The target is a Uma2 family endonuclease from Cyanophyceae.

Target sequence: MKYWFYWRSYINSNQQGGKVYTEVPCRTYKQGRRPDVAYLTPELVTEFGDVPTLPQSFPLIAEIVSPTDLAEELFLKAQEYLQSGCEEVWLVFPESQLVFVITDNQVCGFKAGDVVSFSKVLLGFSVAVDELLG

Starting minibinder sequence: QPPNEVSPAEVREIVEIAATALAYSPTLRRAEIQLGPGQRLVVDKLTEPDPDGRVPHRATDTSPAGVEVFEFVIKLRQ

Predicted structure:
């Protein structure tokens, strides 16, 4: 899975710490969720250890959008994460060649040919959309 | 390799996705999308949803060719 590779490579290269997970469950204020890709900061790794389900959202999440997903459900899910301890959600649209980065105060969009150059959680991280989606 | 051009249909798709994100956000009013050198889309949520779930938006497409503005409504299904 290439999306987690870029986050994992970044935290290793920058000695930022924390861990990248795929398909690990968490509890939002409303339900259990299983994000496609997630990052847990070093502080939260220390706090929660190896619990089987994180009792809150991960601070950084990526969801890979399929053609069968309903847009309403995707954006409601993003808001659910953001209200449950998530600071930043990436919605990755492979068919449309788009990445949206959503926080509690910002929505930024990036398309094929551009660079995702914003992250409030992985400060200084960037990646070309073509690399993510190619 | 030639530059990728964004077709009018792609612009409409991108704008609709951005507006939908804004319509479901309790706090955000603006989305910004980069379309390469010299072209930028800005989508603004003009009001919060009305009782029927209608959320008016404005898209501004700024490029070297000029500025294009259009308004539209996203209807929430709840």
């Amino acid at each position: 899975m290439k999306y987690w590779f870029y986050w994992r490579s970044y935290i290793n290269s920058n000695q930022q710490g924390g861990k990248v997970y795929t398909e690990v469950p968490c509890r939002t204020y409303k339900q259990g969720r299983r994000p496609d890709v997630a990052y847990l900061t070093p502080e939260l790794v220390t706090e929660f250890g190896d619990v089987p389900t994180l009792p809150q959202s991960f601070p950084l999440i990526a969801e890979i959008v399929s053609p069968t997903d309903l847009a309403e459900e995707l954006f409601l899910k993003a808001q659910e994460y953001l209200q449950s301890g998530c600071e930043e959600v990436w919605l990755v649209f492979p068919e449309s060649q788009l990445v949206f980065v959503i926080t509690d105060n910002q929505v930024c969009g990036f398309k094929a040919g551009d660079v995702v150059s914003f992250s409030k959680v992985l400060l200084g991280f960037s990646v070309a959309v073509d690399e993510l989606l190619g | 390799q030639p530059p990728n051009e964004v077709s009018p249909a792609e612009v409409r798709e991108i704008v609709e996705i951005a507006a939908t994100a804004l319509a479901y956000s309790p706090t955000l009013r603006r989305a910004e999308i980069q379309l390469g050198p010299g072209q930028r889309l800005v989508v603004d949520k003009l009001t919060e949803p009305d009782p029927d779930g209608r959320v008016p938006h404005r898209a501004t497409d700024t490029s070297p060719a000029g500025v294009e503005v259009f308004e539209f409504v996203i209807k929430l299904r709840q």

Nothing here is measured in a lab: the structures are predicted, and each effect is judged by a model's score for the interface.

## Step 1: I33->S

Q: The binder's I33, in its first strand, rests against the target's F100 and G109. What does the mutation I33->S do?

A: It is predicted to be severely damaging, and the binder can no longer be placed with confidence. A small, polar serine probably cannot replace isoleucine's hydrophobic packing. The starting design remains the template, the best design so far, on which each step builds.

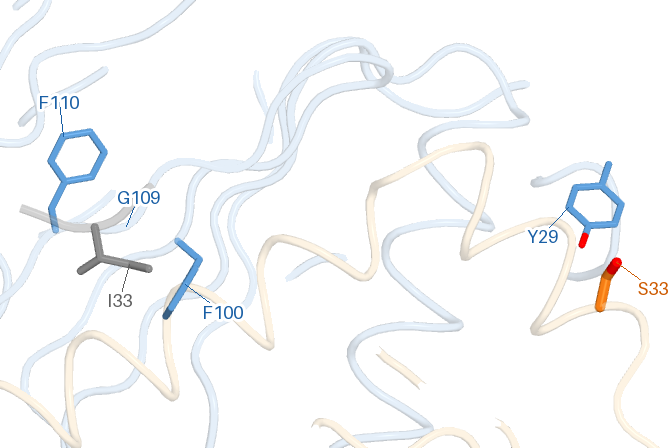
I33->S laid onto the template's pose near target Y29, F100, G109 and F110, with the old side chain gray, the new one orange and target residues blue. In every panel, a dashed line is a polar contact in that particular model; the discussion ignores those that don't recur across predictions.

## Step 2: E32->T

Q: Next door, binder E32 forms backbone hydrogen bonds with the target's V107 and G109, pairing two strands. How does E32->T fare?

A: It is superior by the score and joins the template. The backbone bonds persist, although binder V6 loses contact with target K111. Threonine favors strands while remaining polar, which may steady this pairing.

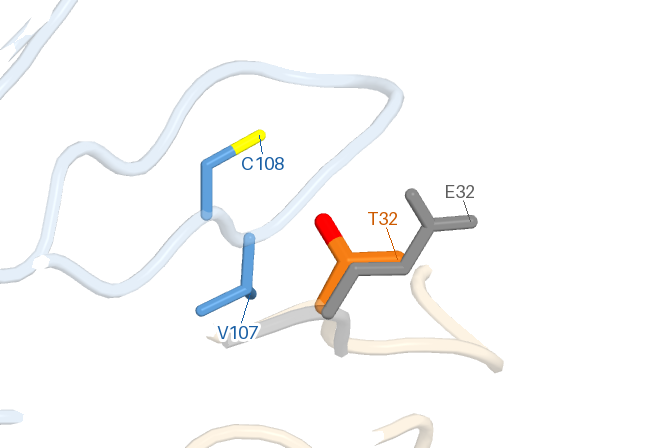
E32->T beside target V107 and C108.

## Step 3: I17->R and A21->R

Q: In the binder's first helix, I17 touches target F75, F93 and F100, and A21 touches target F75. What happens with I17->R and A21->R together?

A: The calculation strongly disfavors the pair and yields no reliable pose. Burying charges among aromatic rings is probably costly, though the two effects cannot be separated.

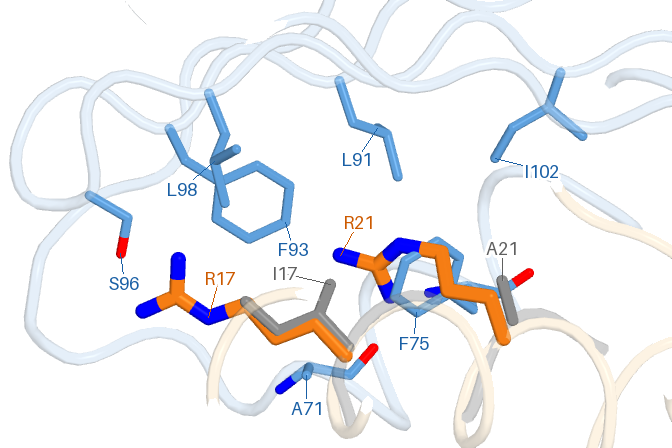
I17->R and A21->R laid onto the template's pose, with target residues including F75, L91 and F93.

## Step 4: T32->V

Q: Binder T32 pairs through its backbone with target V107 and G109. What follows when T32->V swaps its hydroxyl for a methyl group?

A: The modelled interaction gets weaker, so threonine stays. The backbone bonds remain, but binder I33 loses contact with target F100. Valine is also branched and suits strands, so threonine's polar hydroxyl seems to add something beyond shape.

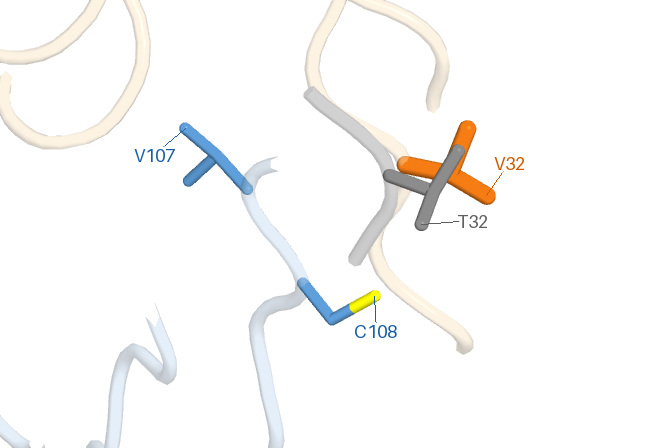
T32->V beside target V107 and C108.

## Step 5: A21->W and S25->I

Q: Binder A21 lies against target F75, while S25, in the loop after the binder's helix, only grazes target Q79. What comes of A21->W with S25->I?

A: The variant is far inferior by the score, and its placement is uncertain. The bulky tryptophan may not fit, or isoleucine may disturb the loop. Neither is kept.

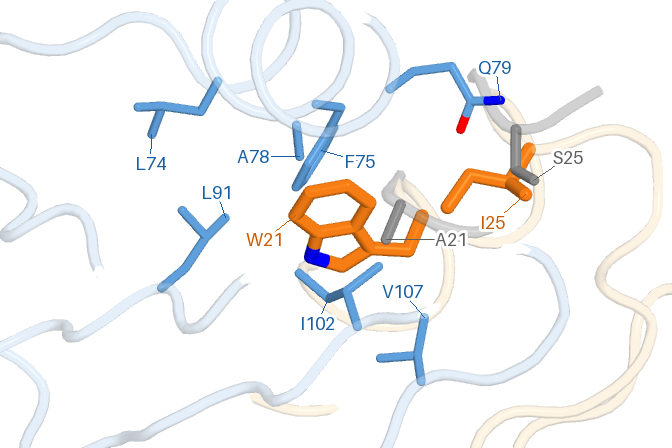
A21->W and S25->I among target residues including F75, Q79, I102 and V107.

## Step 6: Y24->D and Q34->Y

Q: Y24 on the binder's helix leans on target E72 and L76, and Q34 on its strand shares a backbone hydrogen bond with target G109. How do Y24->D and Q34->Y perform?

A: Together they are predicted to be highly damaging, leaving no dependable pose. Aspartate removes a broad ring and could bring a negative charge near target E72. That is a plausible cause, but Q34->Y may also contribute.

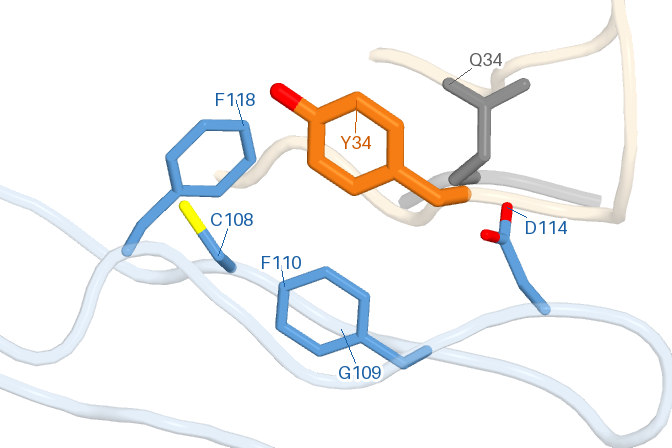
Q34->Y with target C108, G109, F110, D114 and F118.

## Step 7: A18->W

Q: The small A18 on the binder's helix sits against target F100. What is the effect of A18->W?

A: It is disfavored by the calculation, which cannot settle on a bound arrangement. Alanine probably lets the helix approach the target's strands closely, leaving too little room for tryptophan.

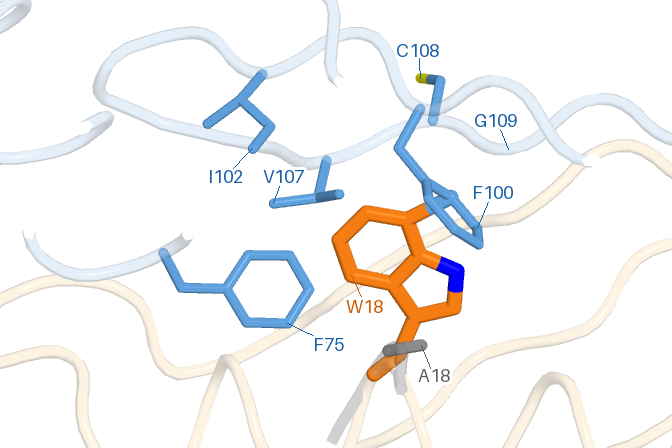
A18->W with target residues including F75, F100, I102 and V107.

## Step 8: I33->L

Q: Binder I33 covers target F100 and G109. Does I33->L, which keeps the size but moves the branch point, make a difference?

A: The modelled interaction gets weaker, and isoleucine stays. Leucine touches the same two residues, so the contacts do not explain the drop. Isoleucine's greater preference for strands may matter.

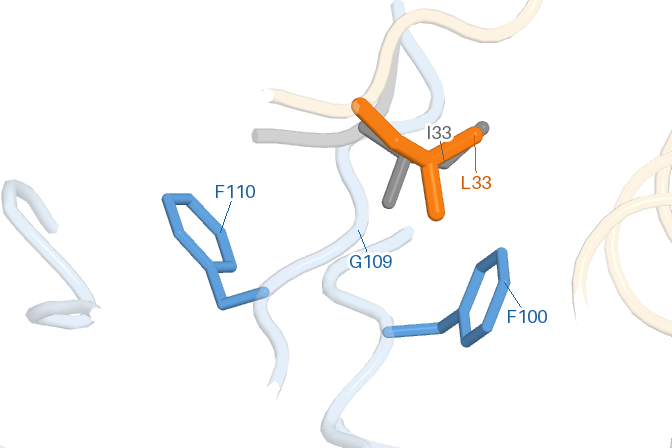
I33->L against target F100, G109 and F110.

## Step 9: L22->R and I33->V

Q: L22 on the binder's helix just brushes target V107, and I33 on its strand meets target F100 and G109. What about L22->R with I33->V?

A: This pair is heavily disfavored by the calculation, with no trustworthy pose to inspect. Valine may fill the space less fully, and arginine may put a charge near hydrophobic packing. Either or both could be responsible.

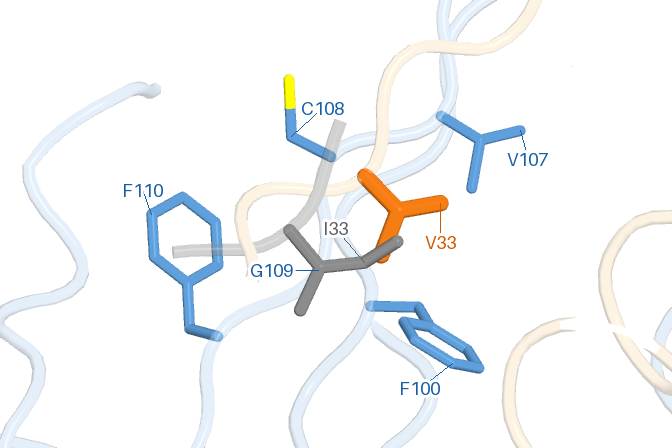
I33->V near target F100 and V107 through F110.

## Step 10: I17->L

Q: From the binder's helix, I17 reaches the target's F75, F93 and F100. How does I17->L compare?

A: It is predicted to be advantageous and is carried forward. Leucine keeps target F93 and F100 but leaves F75. Binder E13 also loses its hydrogen bond to target S96, and binder I33 its contact with target F100. These losses do not explain the gain, which may reflect leucine's shape or its greater liking for helices.

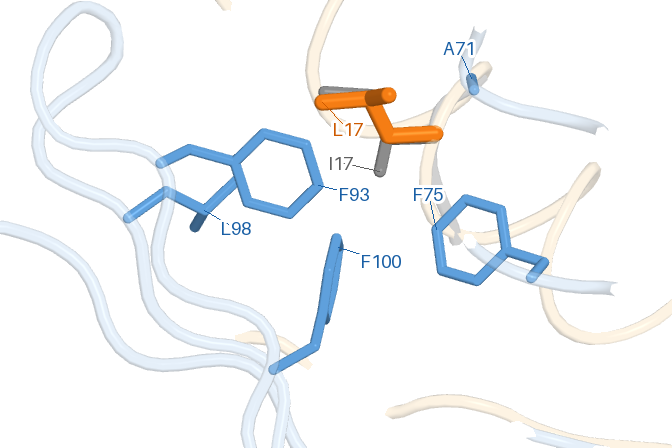
I17->L among target A71, F75, F93, L98 and F100.

## Step 11: L17->A

Q: Binder L17 now nestles against target F93 and F100. What happens when L17->A shortens it?

A: The modelled interaction gets much weaker, so leucine stays. Alanine touches target F75 and F100 but not F93. A lone methyl group probably leaves this aromatic patch underfilled.

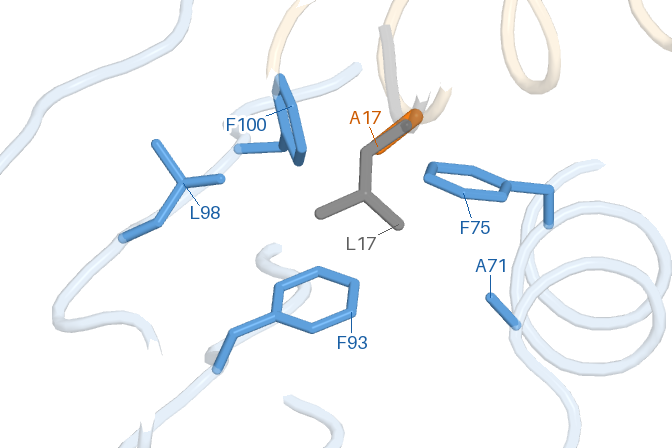
L17->A among target A71, F75, F93, L98 and F100.

## Step 12: A21->F and T32->D

Q: A21 on the binder's helix contacts target F75, and T32 on its strand pairs with target V107 and G109. How do A21->F and T32->D fare together?

A: They are inferior by the score, and the template is unchanged. The new ring reaches target F75, Q79, I102 and V107, while aspartate keeps the backbone bonds. Aspartate is a poor strand former and may offset any benefit from the ring, but this step cannot separate them.

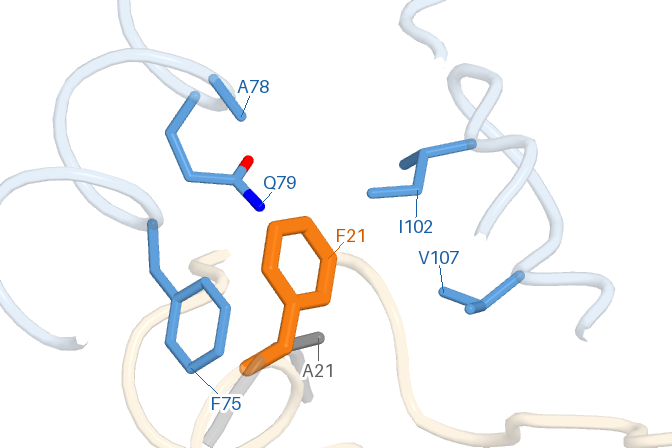
A21->F with target F75, A78, Q79, I102 and V107.

## Step 13: T20->V

Q: T20 on the binder's helix lies against target E72 and F75. What does T20->V do?

A: The calculation disfavors it. Valine holds on to target F75 but loses E72. Where a charged residue borders an aromatic one, the partly polar threonine may be the better match.

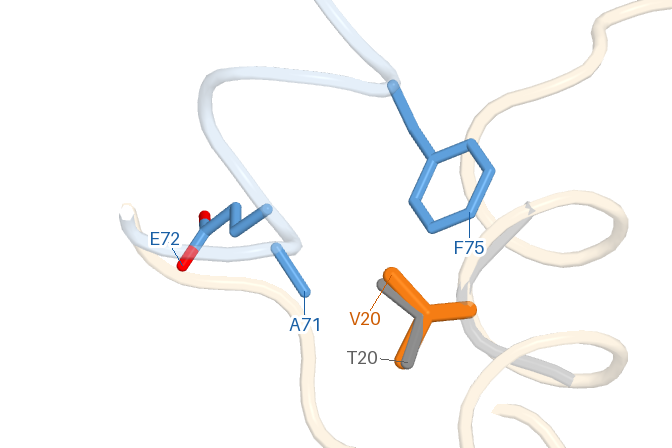
T20->V facing target A71, E72 and F75.

## Step 14: L35->Y

Q: Farther along the binder's first strand, L35 rests on target K111. How does L35->Y turn out?

A: It is predicted to be damaging and is set aside. Tyrosine still touches target K111, and binder E13 regains its hydrogen bond to target S96, so the contacts offer no clear reason.

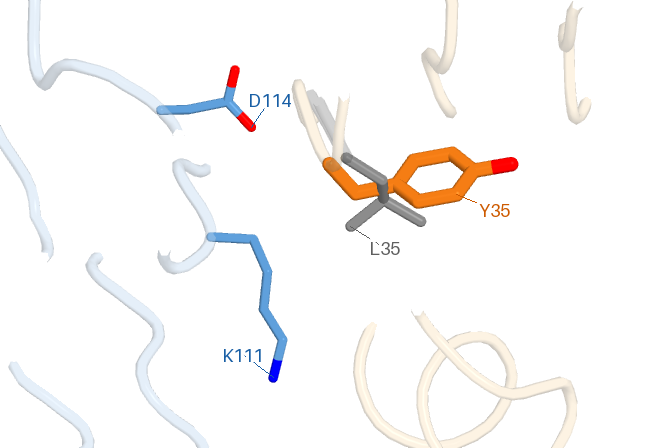
L35->Y near target K111 and D114.

## Step 15: P37->R

Q: Binder P37, in the loop after that strand, has no lasting contact with the target. What is the effect of P37->R?

A: The modelled interaction gets stronger, and this variant becomes the template. Arginine makes no consistent target contact either, but binder Q34 now lies against target F110. Removing proline's constraint may let the neighboring strand settle differently.

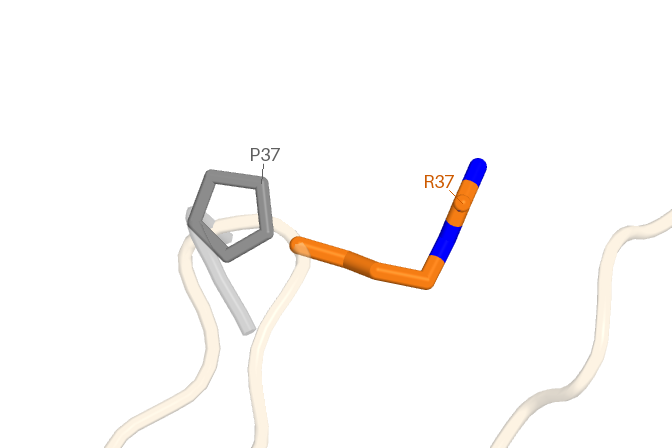
P37->R, with no target residue close enough to be drawn.

## Step 16: A21->F and K75->R

Q: Binder A21 touches target F75, while K75, in the binder's fourth strand, has no regular partner on the target. What comes of A21->F with K75->R?

A: The pair is favored by the calculation, and both mutations enter the template. The ring sits among target A71, F75, L91, F100 and I102, while the arginine finds no regular partner. Binder L17 gains target A71, and binder Y24 and S25 gain target F75. In exchange, binder T20 leaves target F75, binder T27 loses its hydrogen bond to the backbone of target D104, and binder R77 stops packing against target E72.

Filling a hydrophobic pocket is the likeliest reason, though neither mutation is tested alone. Step 12 differs in its template, its second mutation and the ring's contacts, and any of these could account for the contrast.

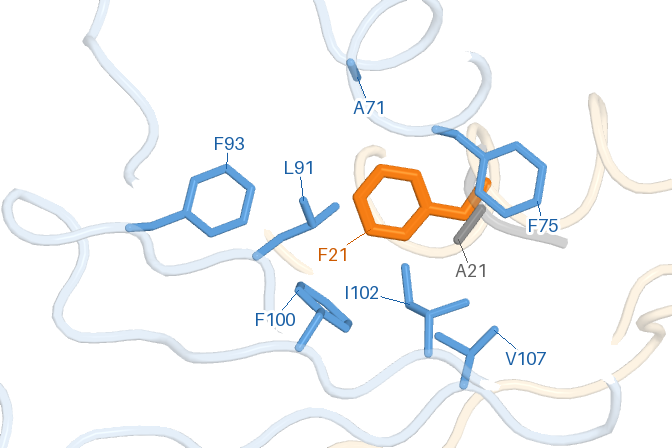
A21->F among target residues including A71, F75, L91, F100 and I102.

## Step 17: L28->I

Q: L28, in the loop linking the binder's helix and first strand, touches target F75, N105, Q106 and V107. How does L28->I compare?

A: It is predicted to be tolerated, scoring about the same, and the template keeps leucine. Isoleucine trades target F75 for D104 and retains the other contacts, suggesting room for either shape.

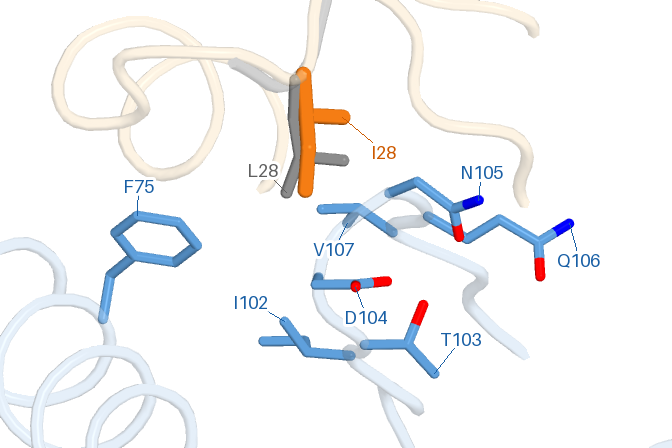
L28->I beside target F75 and I102 through V107.

## The top-ranked design

The best variant in the series is the one from step 16, which is far superior to the start by the score and has a confidently predicted interface. It carries I17->L, A21->F, E32->T, P37->R and K75->R.

Final sequence: QPPNEVSPAEVREIVELAATFLAYSPTLRRATIQLGRGQRLVVDKLTEPDPDGRVPHRATDTSPAGVEVFEFVIRLRQ

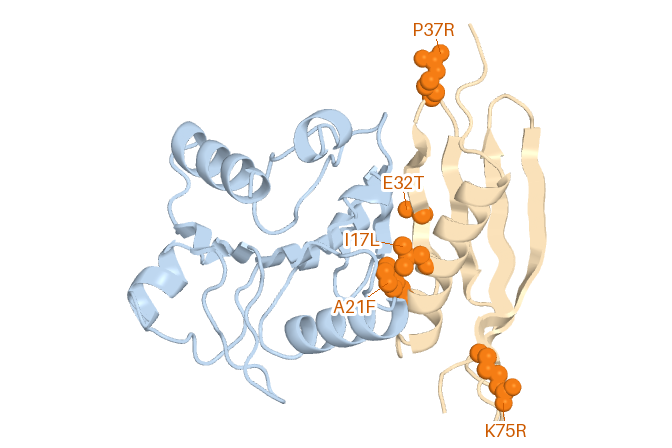
The final complex, with the target pale blue, the binder pale orange and side chains that differ from the start as orange spheres.

## What this target wants

The predictions favor a binder that lays a helix across the target's aromatic patch of F75, F93 and F100, and pairs a strand with the backbone of target V107, G109 and K111. In the final model, salt bridges flank this core, from binder E10 to target K111 and from binder R77 to target E72 and E73, though no step mutates either binder residue.

On the binder's helix, the calculation prefers leucine at 17, a small alanine at 18 and a partly polar threonine at 20. Phenylalanine at 21 and tyrosine at 24 supply broad aromatic contacts, with support only from paired mutations. On the binder's strand, it prefers the polar, branched threonine at 32, isoleucine at 33 and leucine over tyrosine at 35. In the loops, 28 accepts leucine or isoleucine, and arginine outranks proline at 37.

The predictions argue most clearly against shrinking binder position 17 to alanine or putting a small polar residue at 33. They also disfavor tryptophan at 18 and valine in place of threonine at 20 or 32. Charged residues along the helix's hydrophobic face appear only in disfavored pairs, and are probably best avoided too.